# Side-chain replacements in a minibinder against a VOC domain-containing protein

The target is a VOC domain-containing protein from a Clostridiales bacterium.

Target sequence: MSGQLHHMAVNSQNFEETVVFFQTLFQMEIARTRGDAPHRMLWFREGIQVNEVTEVLPGGSRYDHIGIGVANREQVMEKALAMGCKPVPGKEAHWLSTPDGYVLELMAE

Starting minibinder sequence: GPERIERMLREGRFTKEDLLREAESIVLRDMDDFDRAYDALSRYYKKTNPKAYEAIWKFGNSFGSGGKFDPEEARRALVRLVKRAFAADQ

A model of the two together, with the target as the first chain:
């Protein structure tokens, strides 16, 4: 089965303003929150995750990771490592860095 | 559920062994249970040990709401959070 986009995670120095932006413009619904300032995490039901951060460097750090749902996570992990993906330091085993530097979170479905 | 670990962390009177033992035996039934346990841990260390707090939040976004909830995966993630807090620079 093909992998499915599950969510995209973004980093924001303006957490509350960013959350209100998605709610106002796109009518997204908050599904969950975790943590406290200055490192709150929030998931919209529609598939956007917002991470509160204290600093976002110009040009490169607003995207945190992409979550991809897969039916057979262990097989996908094995193939990804063979294709040159690397584990992400400090994360659970199902996180990968691609050869081109994208960070992926594999969601078991 | 998370009620006992919440009480331990709110009161602030526990040994490392007590906290680890609780995390190793906790039953988390859904992501709300995990979030409650995470928040209790995060709030305690935010006040008491900034290095442990930073270690907790850096790992905390690695266990998310995606896919099917697995109580054992959640429990293991919580155990790893506790261990990372312990390992933070002393």
């Amino acid at each position: 089965m093909s992998g499915q986009l599950h969510h995209m995670a973004v980093n924001s120095q303006n957490f509350e303003e960013t959350v209100v932006f998605f709610q106002t413009l796109f009518q997204m619904e908050i599904a969950r929150t975790r943590g406290d300032a200055p490192h709150r995490m929030l998931w919209f039901r529609e598939g956007i995750q917002v991470n509160e951060v204290t600093e976002v460097l110009p040009g490169g750090s607003r995207y945190d990771h992409i979550g991809i749902g897969v039916a057979n996570r262990e097989q996908v992990m094995e193939k990804a490592l063979a294709m040159g993906c690397k584990p992400v330091p400090g994360k659970e085993a199902h996180w990968l860095s691609t050869p081109d530097g994208y960070v992926l979170e594999l969601m078991a479905e | 559920g998370p009620e006992r670990i919440e009480r331990m962390l709110r009161e602030g009177r526990f040994t490392k062994e007590d906290l680890l033992r609780e995390a190793e035996s906790i039953v988390l039934r859904d992501m709300d249970d995990f979030d409650r346990a995470y928040d209790a841990l995060s709030r305690y260390y935010k006040k008491t040990n900034p290095k442990a707090y930073e270690a907790i939040w850096k790992f905390g976004n690695s266990f998310g709401s995606g896919g099917k909830f697995d109580p054992e995966e959640a429990r293991r993630a919580l155990v790893r959070l506790v261990k990372r807090a312990f390992a933070a620079d002393q």

All structures and binding outcomes described here are computed predictions, with no affinity measurements behind them.

## 1. D39→Q

Replacing D39 with glutamine in binder helix 3 leaves predicted affinity about the same, and the starting design remains the parent. Both side chains hydrogen-bond to the backbone of target G35, and glutamine also rests against that residue. The negative charge therefore seems dispensable.

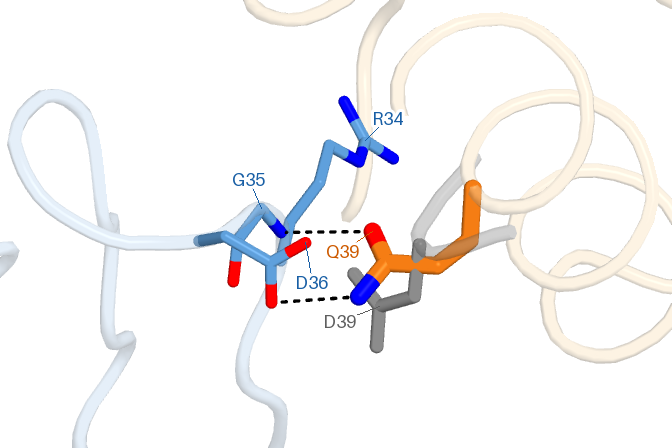
D39→Q beside target R34, G35 and D36, with the old side chain gray, the new one orange and target residues blue. Here and below, any dashes link polar atoms that lie close in one sampled model; a bond that most other predictions lack is treated as absent in the text.

## 2. Y38→Q/E73→N

With Y38→Q in helix 3 and E73→N in helix 5, predicted affinity falls sharply. In the parent, binder Y38 lies against target R34, G35 and M41, while binder E73 forms a salt bridge with target R73. The candidate cannot be placed reliably on the target. Losing the aromatic surface, the charge pair or both could be responsible.

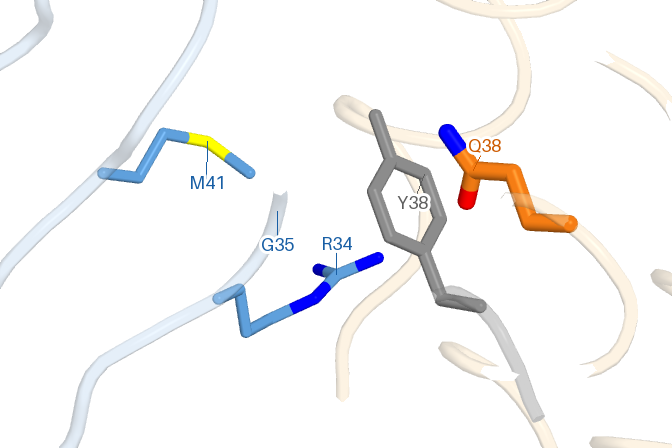
Y38→Q with target R34, G35 and M41.

## 3. D39→M

Methionine at binder position 39 makes no appreciable difference to predicted affinity and is not retained. It exchanges the hydrogen bond to the target G35 backbone for nonpolar contact with the same residue, suggesting that this bond is not essential.

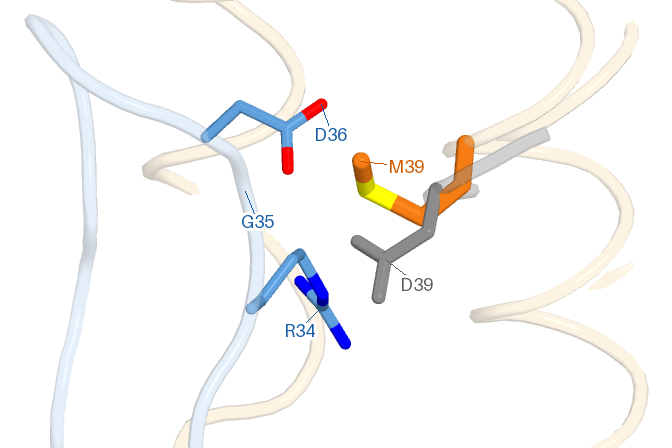
D39→M with target R34, G35 and D36.

## 4. N61→Y/S65→H

This candidate carries N61→Y and S65→H in the binder loop after helix 4, and predicted affinity holds steady. Y61 preserves the asparagine's contact with target M41 and hydrogen bond to target K91, and adds packing against target D64, K91 and W95. Where binder S65 only grazes target R32 and W43, histidine meets both and hydrogen-bonds to R32. These extra contacts bring no evident net benefit, and the parent stays.

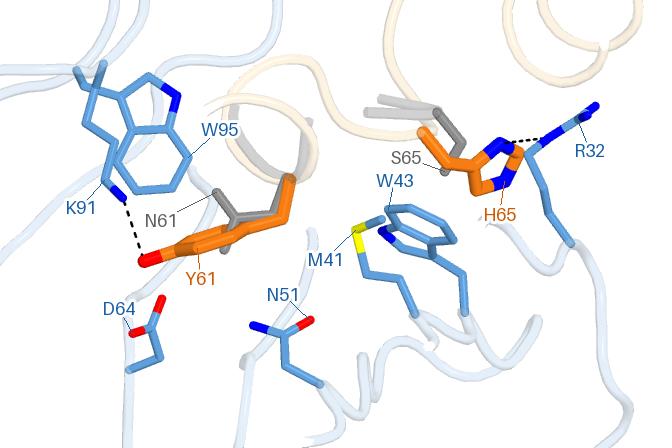
N61→Y/S65→H among target R32, M41, W43, N51, D64, K91 and W95.

## 5. D35→H/S65→T

Combining D35→H in helix 3 with S65→T in the loop makes predicted affinity fall steeply. Binder D35 forms salt bridges with target R32 and R34, which a mostly neutral histidine would replace poorly. That is a plausible cause, since binder S65 has little contact in this parent. However, the candidate has no dependable bound model, and the branched threonine may also contribute.

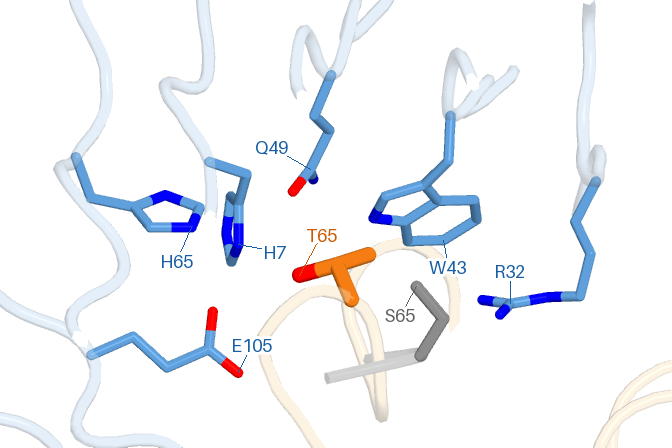
S65→T laid onto the parent's pose, near target H7, R32, W43, Q49, H65 and E105.

## 6. R43→T

The helix 3 replacement R43→T leaves predicted affinity essentially level and is not carried forward. The arginine's salt bridge to target D36 gives way to hydrogen bonds from the threonine's side chain and backbone, and binder S42 also bonds to that aspartate. Neutral donors appear able to stand in for the charge pair.

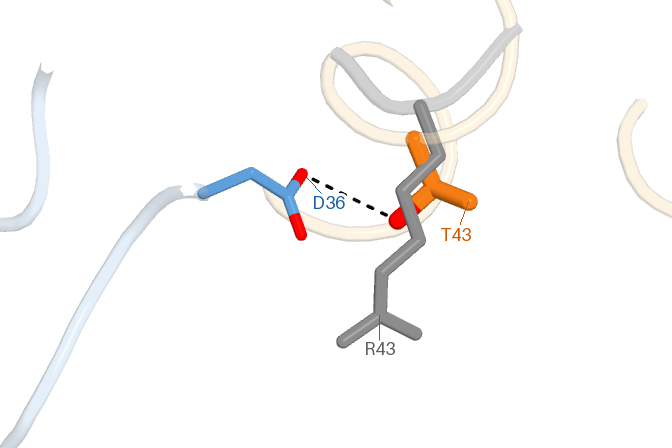
R43→T beside target D36.

## 7. F59→T/G60→W

When F59→T at the end of helix 4 accompanies G60→W in the loop, predicted affinity falls far below the parent's. Binder F59 originally touches target G90, and the backbone of binder G60 hydrogen-bonds to target R34. The candidate's binding mode is uncertain. Tryptophan may not fit where glycine sits, and threonine offers much less surface than phenylalanine, but the effects cannot be separated here.

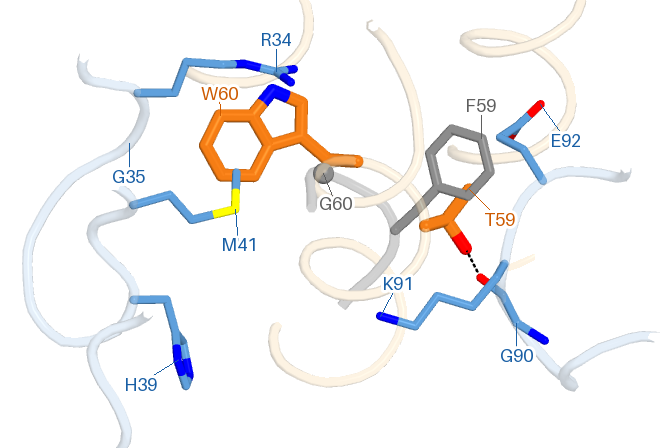
F59→T/G60→W with target R34, G35, H39, M41, G90, K91 and E92.

## 8. M31→L

After M31→L in helix 3, predicted affinity is about unchanged, so the parent stands. Leucine leans against target R32 as methionine does, and the backbone of binder S62 gains a hydrogen bond to target H94. Either nonpolar side chain seems adequate against the arginine.

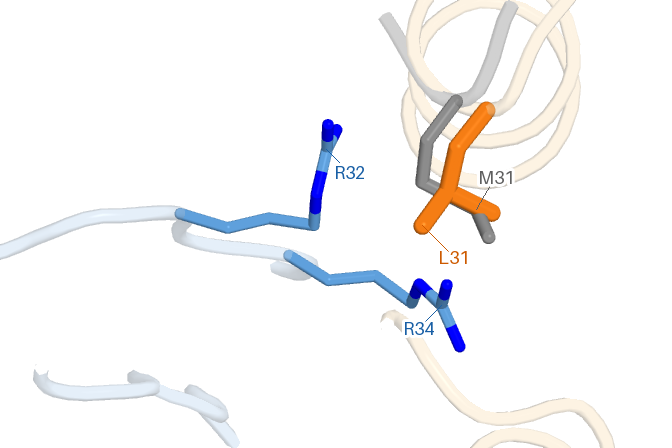
M31→L beside target R32 and R34.

## 9. D39→N/N61→S

With D39→N in helix 3 and N61→S in the loop, predicted affinity rises, and this candidate becomes the parent. Binder N39 keeps the hydrogen bond to the target G35 backbone. Binder S61 keeps the bond to target K91 but lacks the asparagine's contact with target M41, and binder Y38 loses contact with target G35. These contacts do not explain the gain, and neither replacement can be credited alone.

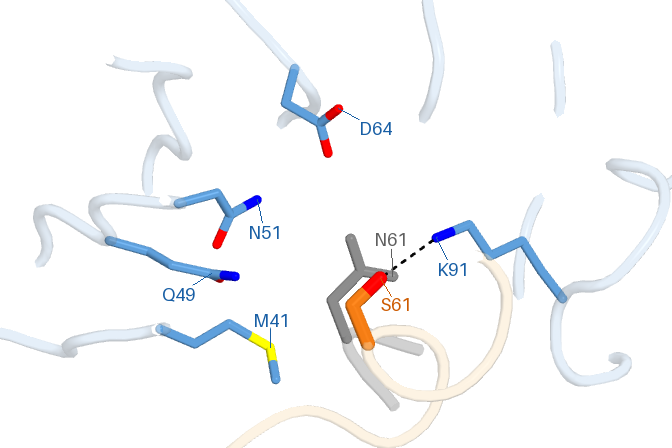
N61→S with target M41, Q49, N51, D64 and K91.

## 10. Y53→W/F63→Y

The aromatic replacements Y53→W in helix 4 and F63→Y in the loop bring a rise in predicted affinity, and both are carried forward. W53 covers target P38 and H39, as the tyrosine does in the parent. Y63 retains the hydrogen bond from its backbone to target R34 and adds contact with target E92.

Further along the binder loop, the G64 backbone now bonds to target R32, and S65 bonds to target Q49 and E105. The salt bridge from binder D32 to target R32 is lost, as is contact between binder W57 and target V53. A better-seated loop may underlie the gain, although either replacement could be its source.

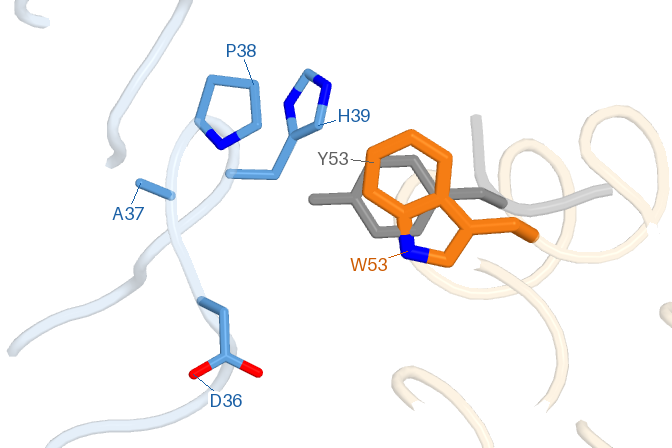
Y53→W with target D36, A37, P38 and H39.

## 11. K68→F

The single loop replacement K68→F causes a large fall in predicted affinity. Binder K68 shares a main-chain hydrogen bond with target A108, whereas phenylalanine scarcely reaches that residue. Binder Y63, G64 and S65 also lose contacts with target E92, R32 and W43, respectively. Because phenylalanine has the same backbone groups as lysine, its side chain probably acts by shifting the loop.

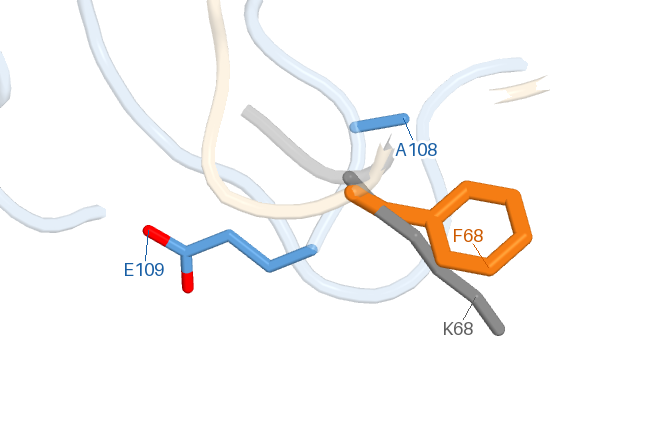
K68→F beside target A108 and E109.

## 12. F59→H/E73→L

This candidate pairs F59→H in helix 4 with E73→L in helix 5, and predicted affinity falls heavily. In the current parent, binder F59 rests against target E92 and binder E73 pairs with target R73. Histidine is more polar than phenylalanine, and leucine cannot form a salt bridge. Either change could matter, and no trustworthy complex emerges to distinguish them.

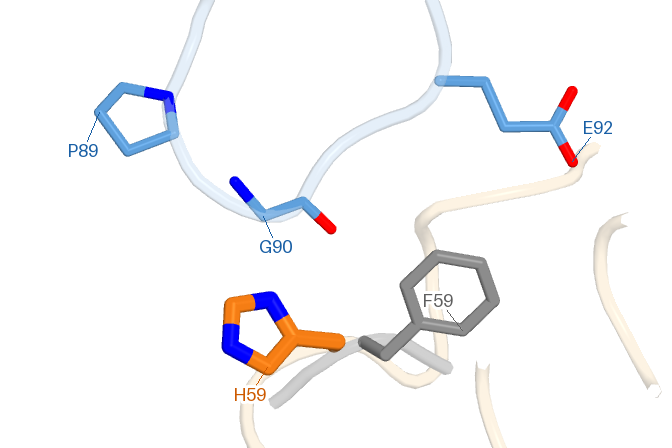
F59→H with target P89, G90 and E92.

## 13. D35→W/Y38→S

With both D35→W and Y38→S in helix 3, predicted affinity falls sharply. The parent engages target R34 through both the charge of D35 and the ring of Y38, which also reach target R32 and M41, respectively. The candidate's placement is unresolved, but it plausibly suffers from removing both kinds of support around this arginine.

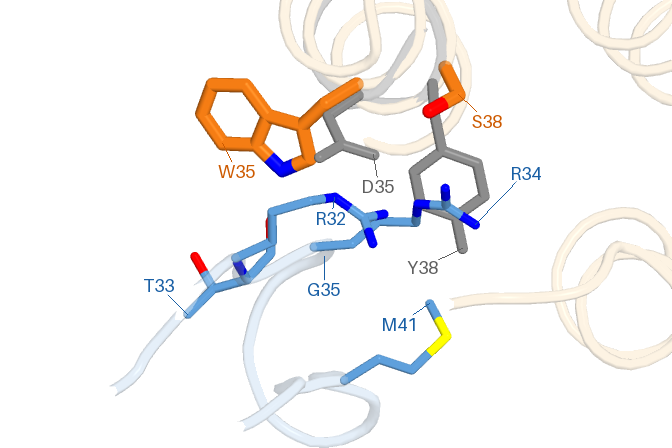
D35→W/Y38→S laid onto the parent's pose, with target R32, T33, R34, G35 and M41.

## 14. G60→A

G60→A adds a methyl group to the binder loop, and predicted affinity falls by a wide margin. Alanine keeps the backbone hydrogen bond to target R34 and gains contact with target M41. Downstream, however, binder Y63 leaves target E92, and binder G64 and S65 lose their bonds to target R32 and Q49. New links from binder D32 and S61 to those last two residues apparently do not compensate. The loop may need glycine's small size or backbone freedom, which would also fit the result for the tryptophan in candidate 7.

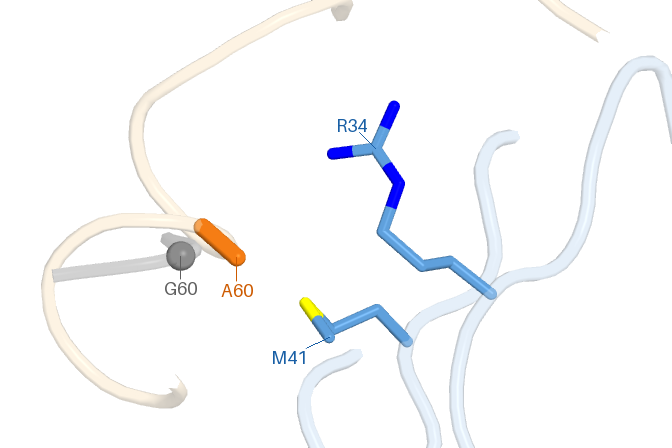
G60→A beside target R34 and M41.

## 15. S65→A/K68→F

When the loop carries S65→A together with K68→F, predicted affinity falls steeply. Binder S65 hydrogen-bonds to target Q49 and E105 and sits against target W43 and M107; alanine, lacking the hydroxyl, merely brushes target R32. Binder F68 touches target E109 but lacks the main-chain bond to target A108, and binder G64 again releases target R32. K68→F alone produces a large fall, so the cost of S65→A remains unknown.

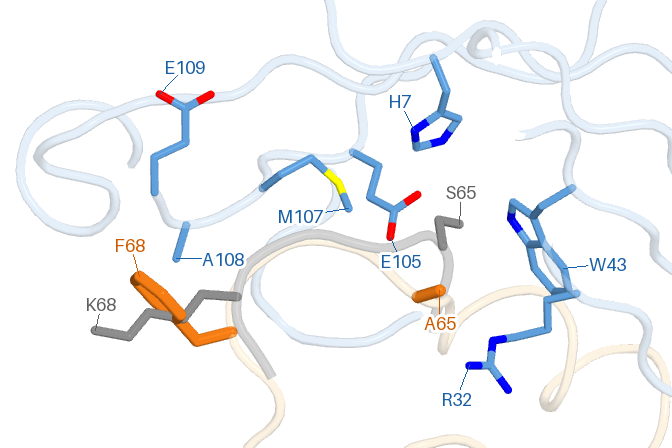
S65→A/K68→F among target H7, R32, W43, E105, M107, A108 and E109.

## 16. W57→Y

On replacing W57 with tyrosine in helix 4, predicted affinity rises, giving a new parent. Both rings lie against target H39, and the contact changes occur in the loop. Binder S61 gains contact with target W43 and a hydrogen bond to target Q49, while binder S62 and Y63 lose packing against target W95 and E92. The smaller ring may let the loop settle differently while preserving the histidine contact.

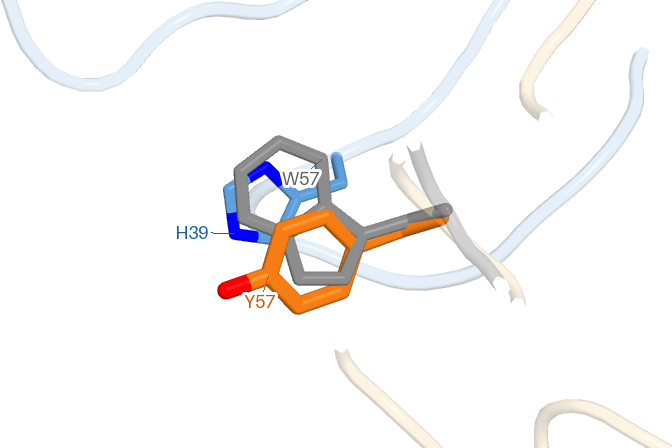
W57→Y beside target H39.

## 17. F59→I

Isoleucine in place of F59 in helix 4 makes predicted affinity fall greatly. The phenylalanine ring lies against target E92, whereas isoleucine makes only glancing contact with target G90. Binder S61 loses its contacts with target W43 and Q49, and binder S62 loses its backbone bond to target H94, although helix 4 gains contacts with target A37 and H39. The flat, nonpolar ring may help position the loop, consistent with the paired candidates carrying threonine or histidine here.

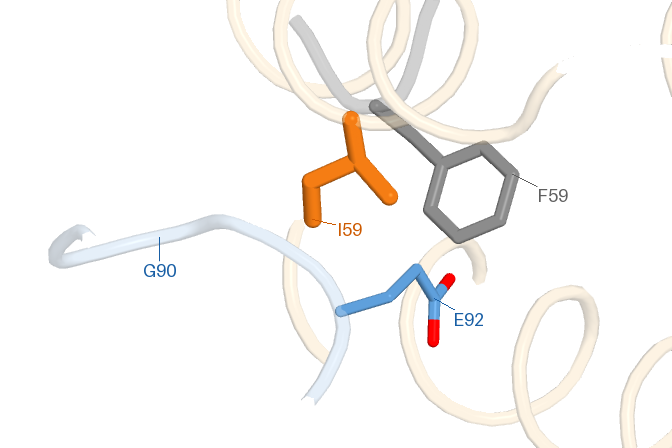
F59→I with target G90 and E92.

## 18. Y38→N/S61→L

With Y38→N in helix 3 and S61→L in the loop, predicted affinity falls sharply, and the parent is retained. Asparagine is unlikely to span target R34, G35 and M41 as tyrosine does. Leucine cannot reproduce the serine's hydrogen bond to target Q49 and may crowd target M41 and W43. Both explanations are tentative because the candidate's bound arrangement is unclear.

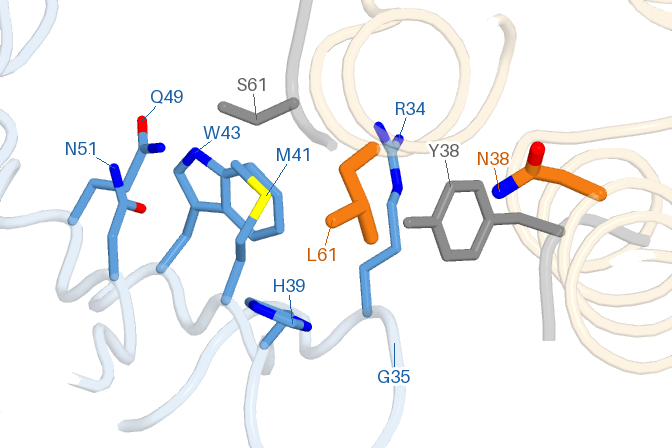
Y38→N/S61→L among target R34, G35, H39, M41, W43, Q49 and N51.

## Final design and target preferences

Candidate 16 is the best design overall. It carries D39→N/Y53→W/W57→Y/N61→S/F63→Y, its interface is modelled with confidence, and its predicted affinity is far above that of the starting design.

Final sequence: GPERIERMLREGRFTKEDLLREAESIVLRDMDDFDRAYNALSRYYKKTNPKAWEAIYKFGSSYGSGGKFDPEEARRALVRLVKRAFAADQ

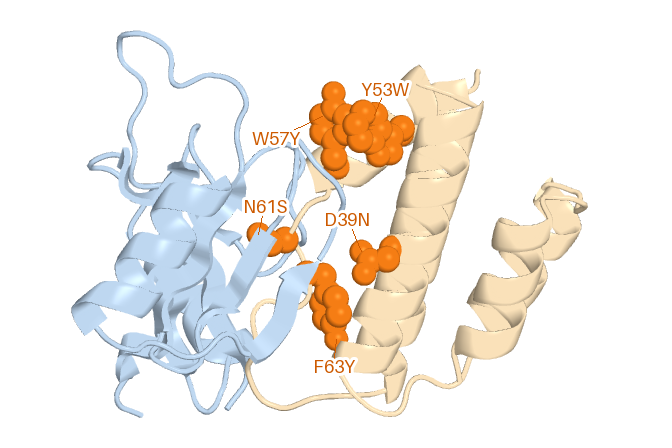
The whole final complex, with the target pale blue, the binder pale orange and side chains that differ from the start as orange spheres.

On binder helix 3, the predictions favor an acid at position 35 facing target R32 and R34, and tyrosine at 38 across target R34, G35 and M41. They also favor keeping binder E73, in helix 5, opposite target R73. Every candidate altering these positions has much lower predicted affinity, although each carries a second replacement. Binder positions 31, 39 and 43 tolerate the alternatives tried.

On helix 4, the favored arrangement has aromatic rings at 53 and 57 beside target H39, with tyrosine preferred to tryptophan at 57, and phenylalanine at 59 against target E92. The following loop binds extensively through its backbone, reaching target H6, R32, R34, H94, W95 and A108. Here the predictions favor glycine at 60 and lysine at 68, and the best design places small hydroxyl side chains at 61 and 65 near target Q49.

The changes to avoid, as modelled, are adding a side chain at binder position 60, removing the phenyl ring at 59, introducing one at 68, and stripping the acidic or aromatic partners from the target's arginines. Preserving the loop's shape appears to matter more than adding contacts.